# Shaping a minibinder against a fungal RNase III domain protein

The target was an RNase III domain-containing protein from the Polyporaceae, possibly a single domain of it. Its binding site was a largely helical hydrophobic patch, bordered by loops and charged side chains.

Target sequence: MATELPPAPPIPGEAMLEIFVHRSLRNTGNALNPDSAYGNGERLVALGSKVLEAVYAHVLFRKKPPMSAAALSIEQEKLPEHVARWVGEYQWMEKIRHSQDVDLYTPEETRYIMDAYVGAVFVAGGYLTLYNWIESMVQALPADPEPVLHDED

Starting binder, 69 residues: QNFTKEEQEQYKELMKVGRNLRKLYLEVNGGGEEQEPKALEYVMDFLRDFFPDVSEKVIKAVIEELKKQ

A model of the two together, with the target as the first chain:
């Protein structure tokens, strides 16, 4: 049974608006507050996509026993499926405010919201806050279950 | 209403969020007098969903202030 995810780190209200009010409700080129340090969701994604990849790789690197470089690359490729699981467990797609003619349940929209949130956590809390959150989410993933040996009764 | 320092900071943050979201709702939905209560409901639902650590007292104070605008 998978462990429940930790609460996502808090982010400022300006970032919440940019992430959870879908761009279909406005012109996607316009930030709700153009002078904000958090910018618009696309700026948050540009940052978040890079730091998510780096932090996830760092979390994997520190696992024991250490993985080979080839094993790290294979595990890195699983990040998209982990993102989909995490977004679903946080139920973020259900919370997005959007127009009726948008299909939110796509891999692209799922990755977008995780990247944007990761970007916002990084801006607000820095690397360590982000690292601890990502590490906790990775730890909450179901392990490949080893069958518990049952007593033969 | 006597707010703690934390509640005052929450109120200020939520006022920014609420003002922007109300404005967006009215821009999308036509902005008539009949839309004002719907916009405020939309804002209140958003604040409850995304700021669960903020008390109802603070959220309601934000909504009451937005009504005056």
């Amino acid at each position: 049974m998978a462990t429940e995810l930790p609460p996502a780190p808090p982010i400022p209200g300006e970032a919440m608006l940019e992430i959870f009010v879908h761009r279909s409700l406005r012109n996607t080129g316009n930030a709700l507050n153009p002078d904000s340090a958090y910018g618009n969701g696309e700026r948050l994604v540009a940052l978040g996509s890079k730091v998510l990849e780096a932090v996830y790789a760092h979390v994997l690197f520190r696992k024991k026993p250490p993985m080979s470089a080839a094993a790290l690359s294979i595990e890195q490729e699983k990040l998209p499926e982990h993102v989909a699981r995490w977004v679903g467990e946080y139920q973020w797609m259900e919370k997005i405010r959007h127009s009726q003619d948008v299909d939110l349940y796509t891999p692209e929209e799922t990755r977008y919201i995780m990247d944007a949130y990761v970007g916002a956590v990084f801006v607000a809390g820095g690397y360590l806050t982000l690292y601890n959150w990502i590490e906790s989410m990775v730890q909450a993933l179901p392990a490949d279950p080893e069958p518990v040996l049952h007593d033969e009764d | 209403q006597n707010f703690t320092k934390e509640e005052q900071e929450q109120y200020k943050e939520l006022m920014k969020v609420g003002r922007n979201l109300r404005k967006l709702y009215l821009e999308v939905n036509g902005g008539g007098e009949e839309q004002e209560p719907k916009a405020l409901e939309y804002v209140m639902d958003f604040l409850r969903d995304f700021f669960p650590d903020v008390s109802e007292k603070v959220i309601k104070a934000v909504i009451e202030e937005l009504k005056k605008q």

At the outset, the binder's first helix lay against target P12, G13, L17 and R26. Its second helix and the following loop covered target M16, F20 and V21 and reached K95 and R97. All structures and effects on binding described here were computed, and none was tested experimentally. Each variant was made from, and compared with, the best design so far, called the baseline.

## The polar rim and the hydrophobic center

E13->K + D45->L + D49->N scored far below the starting design. Binder E13 had hydrogen-bonded to the backbone of target G13, while binder D49 had formed a salt bridge with target R97, which D45 only grazed. The variant could not be placed reliably. Removing two acids beside an arginine was a plausible cost, though inseparable from the charge reversal at position 13.

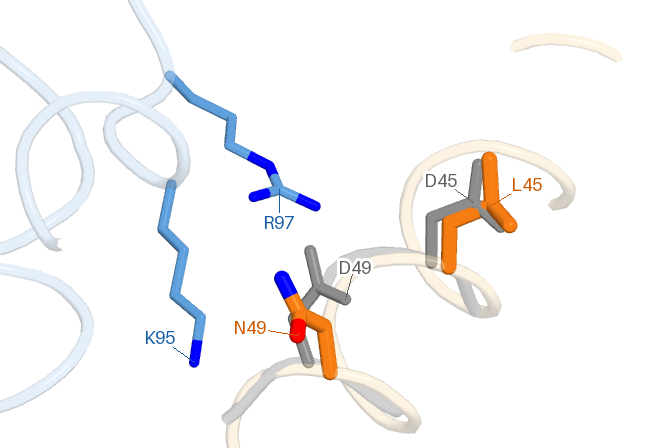
Binder D49->N and D45->L are overlaid on the earlier pose near target K95 and R97, with old side chains gray, new ones orange and target residues blue. Dashes in these pictures mark polar contacts in a single prediction; a bond that most other predictions lack is treated as absent in the text.

With N20->I + F46->W + D49->E, computed binding went down. Binder F46 had nestled among target L17, F20, V21 and R97, whereas binder N20 only brushed L17. No dependable complex emerged, so I could only suspect that the indole was too bulky or that the longer acid fitted R97 less well.

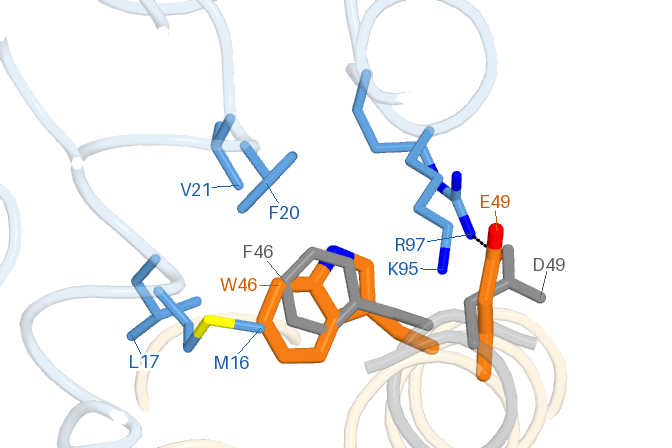
Binder F46->W and D49->E are shown with target M16, L17, F20, V21, K95 and R97.

E13->Y + D45->Q was predicted to be strongly deleterious. The binding geometry was again uncertain. Tyrosine may have been a poor replacement for the glutamate that lay against target P12 and hydrogen-bonded to G13, although the binder also lost a charge near target R97.

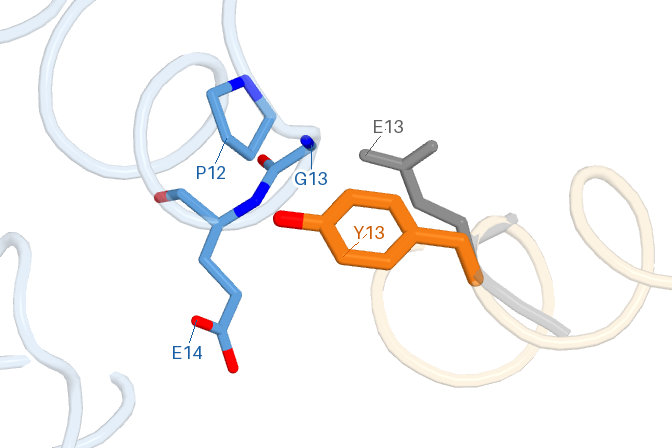
Binder E13->Y is superimposed on the earlier pose beside target P12, G13 and E14.

K5->P + D45->S + F50->L scored above the starting design and became the baseline. Where the aspartate had hardly reached target R97, binder S45 hydrogen-bonded to it, including through the backbone. Binder L50 kept the phenylalanine's contacts with target M16, F20 and K95, and position 5 stayed off the interface. Both the new hydrogen bonding and a better-fitting aliphatic side chain could have contributed.

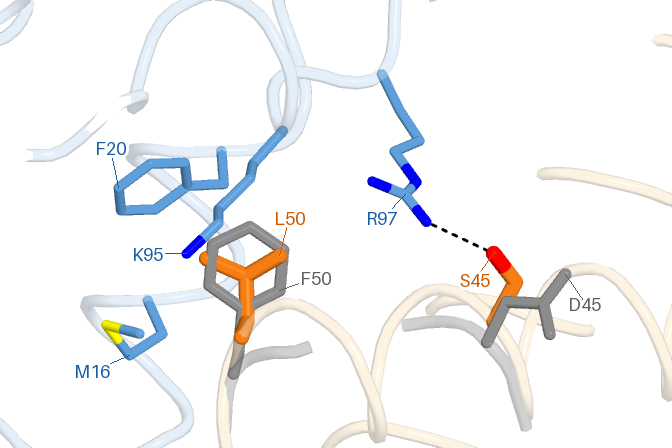
Binder F50->L and D45->S appear with target M16, F20, K95 and R97.

Computed binding fell sharply with L24->I + D49->R. Binder L24 had rested on target R26 and L32, and binder D49 had paired with target R97. The variant had no trustworthy pose, but putting one arginine opposite another probably exchanged attraction for repulsion.

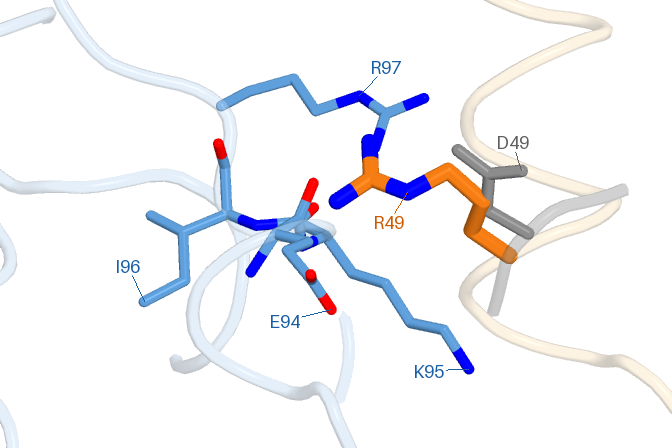
Binder D49->R is laid onto the earlier pose near target E94, K95, I96 and R97.

## The first helix and the target loop at L32

E9->A + N20->P + D53->E was predicted to be beneficial, and all three substitutions were carried forward. Binder N20 had contacted target L17; proline kept that contact and added target L32. Proline usually strains a helix, but here its compact nonpolar ring appeared to suit the two leucines. Binder positions 9 and 53 made no persistent contact, leaving P20 the likeliest contributor, though an unproven one.

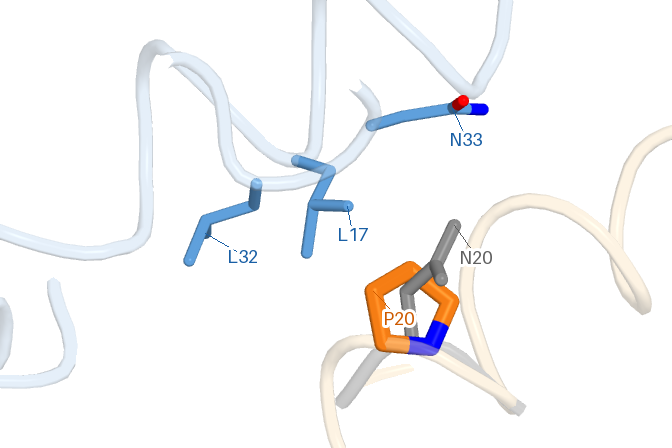
Binder N20->P is shown beside target L17, L32 and N33.

P20->N + V28->Q + Q69->E scored below this new baseline. Restoring asparagine gave up the contact with target L32. Binder Q28 gained packing and a backbone hydrogen bond at target L25, which valine had only skimmed, and position 69 remained out of contact. The decline despite that gain supported the case for proline.

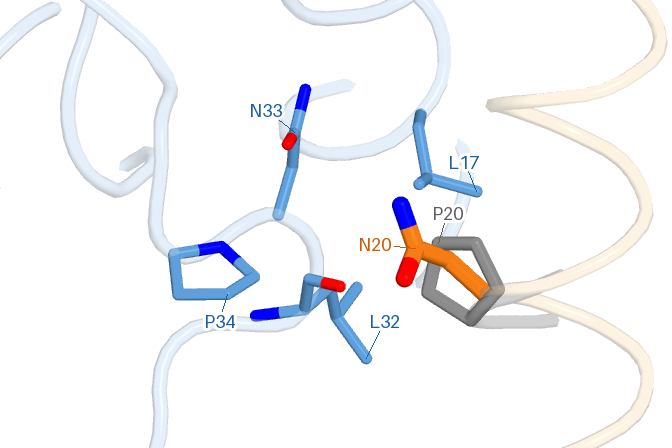
Binder P20->N is drawn with target L17, L32, N33 and P34.

## Around target M16, K95 and R97

Y42->W + L50->F + E53->Q lowered computed binding. Binder W42 retained the tyrosine's packing against target R97 and added L25, binder F50 met the same residues as leucine, and position 53 stayed clear. Elsewhere, binder E13 lost its packing with target P12, as did binder V17 with target L17. The larger rings may have shifted the first helix.

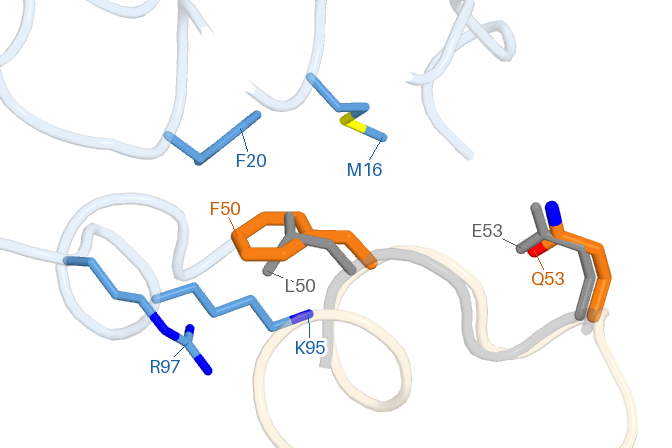
Binder L50->F and E53->Q are shown with target M16, F20, K95 and R97.

Y42->D + D49->S + F51->Q scored far below the baseline. Target R97 lost both the tyrosine packing and the salt bridge, and binder S49 instead made a backbone hydrogen bond with target K95. Binder F51 had covered target G13 and M16, but glutamine scarcely reached M16. The new acid at binder position 42 made no lasting contact, so it apparently could not stand in for D49.

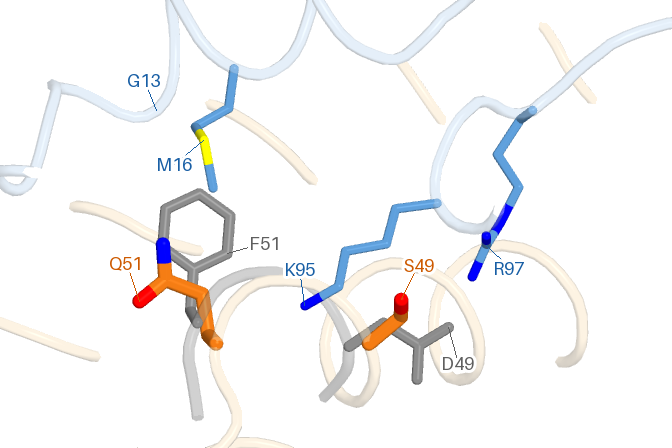
Binder D49->S and F51->Q appear beside target G13, M16, K95 and R97.

The prediction for V28->R + F46->D + D49->W was strongly deleterious. Binder D46 took over the salt bridge with target R97 but abandoned F20 and V21, and binder S45 lost its hydrogen bonds. Binder W49 lay against target K95 and R97, hydrogen-bonding to the K95 backbone, while binder R28 leaned on target L25. These peripheral gains seemingly could not repay the loss of central hydrophobic packing.

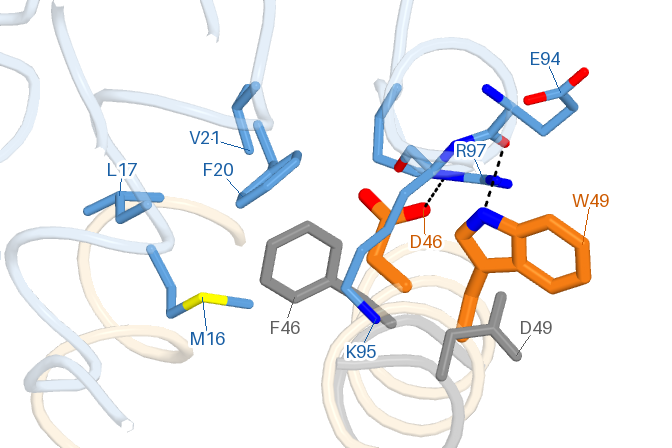
Binder F46->D and D49->W are shown among target residues including F20, V21, K95 and R97.

Computed binding dropped steeply with E13->N + D49->E + F51->Q. The shorter binder N13 lost the hydrogen bond to target G13, and binder Q51 traded aromatic packing for a hydrogen bond to the backbone of target I11. Binder E49 kept the salt bridge with target R97 and touched K95, but binder S45 lost its backbone hydrogen bond. Preserving the charge pair was not enough here.

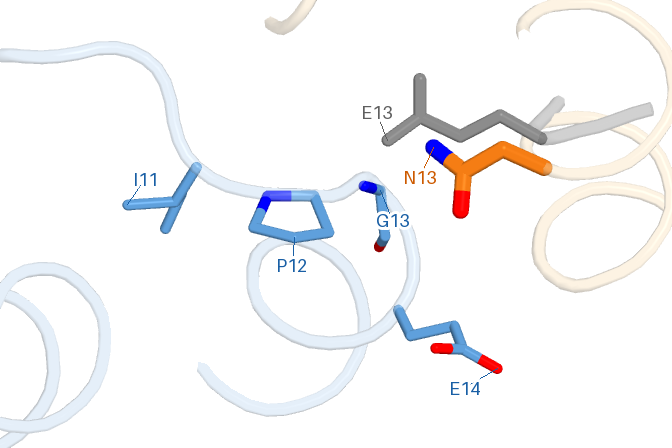
Binder E13->N is drawn beside target I11, P12, G13 and E14.

## The second helix over target F20 and V21

K16->N + F46->Y + L50->V also scored far below the baseline. Binder K16 had lain against target E14, while binder F46 and L50 had flanked target F20. With no reliable pose, the cause remained uncertain: tyrosine may have pushed a hydroxyl into a nonpolar site, and valine may have been too short.

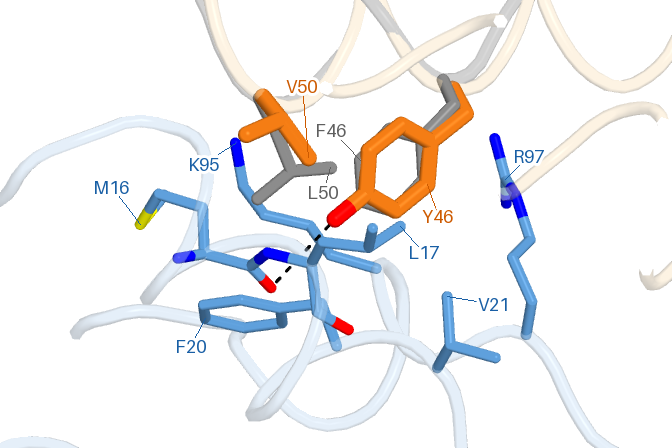
Binder F46->Y and L50->V are shown with target M16, L17, F20, V21, K95 and R97.

E33->A + Y42->W + E64->D was predicted to be roughly neutral and was not kept. Tryptophan again added target L25 to the existing R97 contact, while the other two positions stayed off the interface. The extra contact brought no evident benefit, but the result suggested that W42 alone had not caused the earlier decline alongside L50->F.

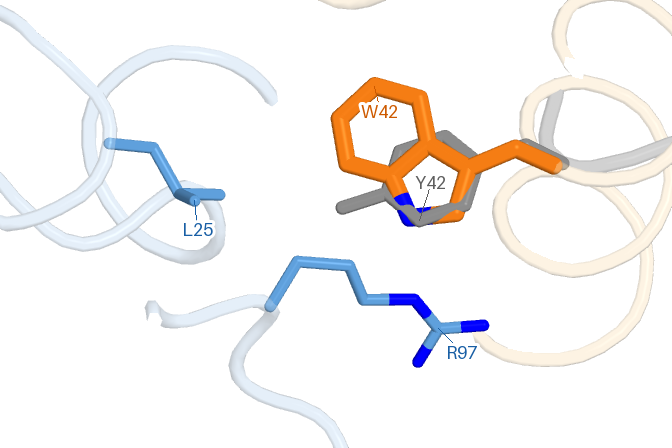
Binder Y42->W appears with target L25 and R97.

With P20->R + F46->Y, computed binding went down sharply. The variant, which could not be positioned with confidence, replaced the binder's proline against target L17 and L32 and its phenylalanine against target F20, V21 and R97. Both substitutions brought polar groups to largely nonpolar surfaces, and either could have been responsible.

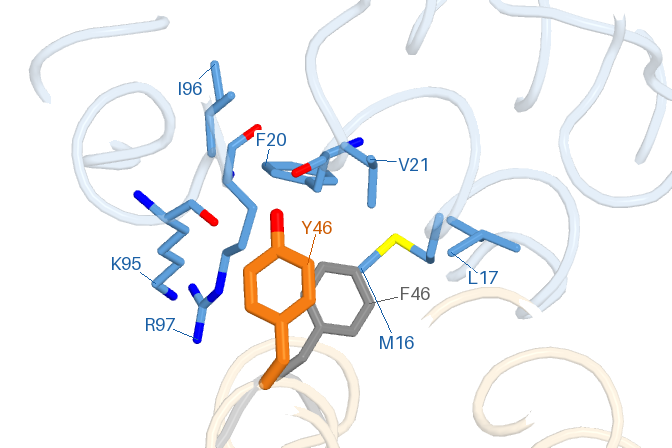
Binder F46->Y is overlaid on the earlier pose among target residues including L17, F20, V21 and R97.

E6->K + E36->K + L50->F scored below the baseline. Neither charge reversal involved a stable target contact. Phenylalanine met target M16, F20 and K95 just as leucine had, and binder L24 even gained target R26, so the contacts did not explain the loss. Still, each exchange between these two side chains at position 50 favored the leucine-bearing design, always with other substitutions present.

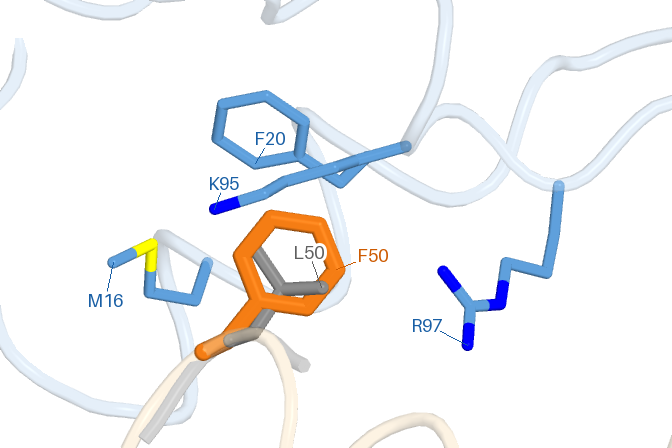
Binder L50->F is shown against target M16, F20, K95 and R97.

F46->W + L50->Q was predicted to be highly deleterious. Both original residues had packed around target F20, and no convincing complex was obtained without them. I suspected crowding by the indole, combined with the cost of placing an amide against target M16 and F20.

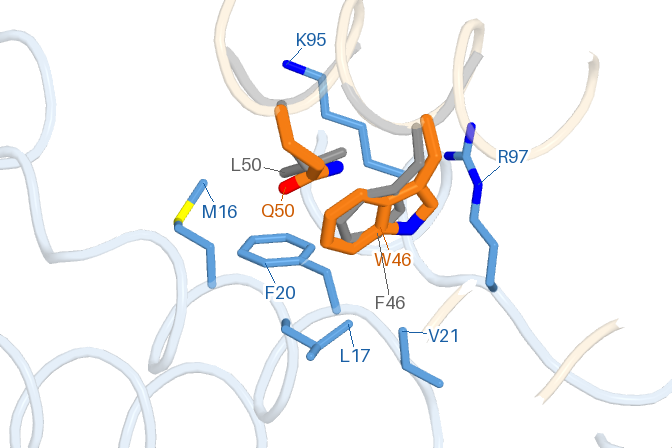
Binder F46->W and L50->Q are superimposed on the earlier pose with target M16, L17, F20, V21, K95 and R97.

## Along target L25 and L17

Computed binding went up with V28->L + K68->A, and both substitutions joined the baseline. Valine had barely reached target L25, whereas the longer leucine packed against it. Binder position 68 made no persistent contact before or after. Better hydrophobic reach was the simplest reading, although both new residues also favor helices and neither was tested alone.

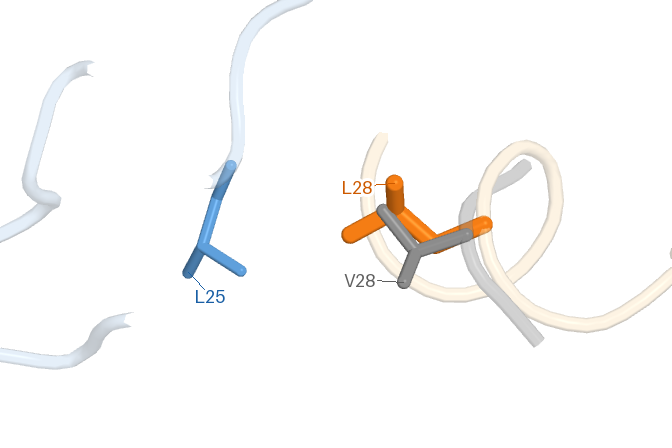
Binder V28->L is drawn next to target L25.

L21->R + F46->L + D49->E scored far below that baseline. Binder L21 and F46 had both contacted target L17, with F46 also spanning F20, V21 and R97, the salt-bridge partner of binder D49. The variant's placement was unreliable. A charge against L17, a smaller central side chain and a longer acid were all plausible liabilities.

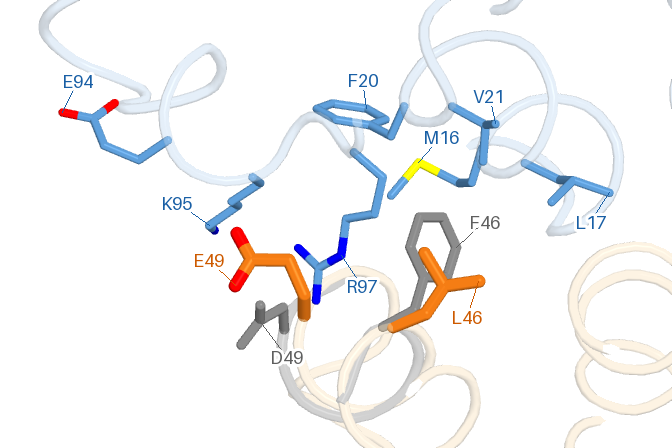
Binder F46->L and D49->E are laid onto the earlier pose near target residues including L17, F20, V21 and R97.

## The interface as a whole

The best design carried K5->P + E9->A + N20->P + V28->L + D45->S + F50->L + D53->E + K68->A. It scored far above the start, with a confidently predicted interface.

Final sequence: QNFTPEEQAQYKELMKVGRPLRKLYLELNGGGEEQEPKALEYVMSFLRDLFPEVSEKVIKAVIEELKAQ

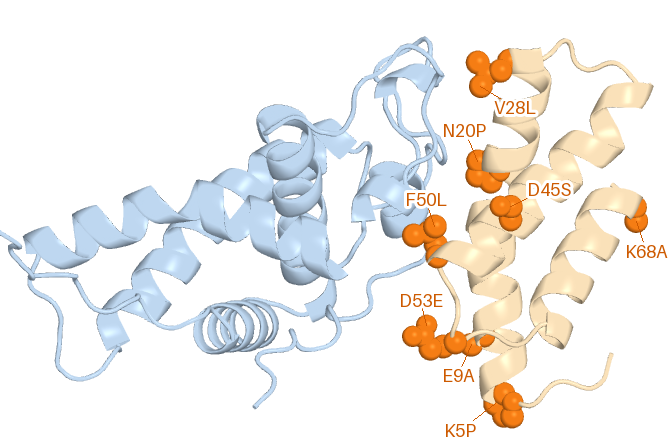
The final complex is shown with the target pale blue, the binder pale orange and the side chains that differ from the start as orange spheres.

The predictions favored a closely fitted hydrophobic center: binder F46 over target L17, F20 and V21, binder L50 against target M16 and F20, and binder F51 over target G13 and M16. On the binder's first helix, nonpolar V17, P20, L21, L24 and L28 extended that surface across target L17, L25 and L32.

At the rim, they favored surrounding target R97 with an aspartate at binder position 49, a small hydrogen-bonding serine at 45 and an aromatic ring at 42. On the other side, binder E13 hydrogen-bonded to the backbone of target G13, and binder K16 formed a salt bridge with target E14.

Every variant that replaced binder E13, F46 or D49 scored lower, even when the replacement was conservative, as did those with a polar residue at 21, 28, 50 or 51. Because substitutions always came in groups, these single-position preferences remained inferences. The predictions argued for extending nonpolar packing at the edge while avoiding added polarity in the center, a resized side chain at 46, or loss of the aspartate facing target R97.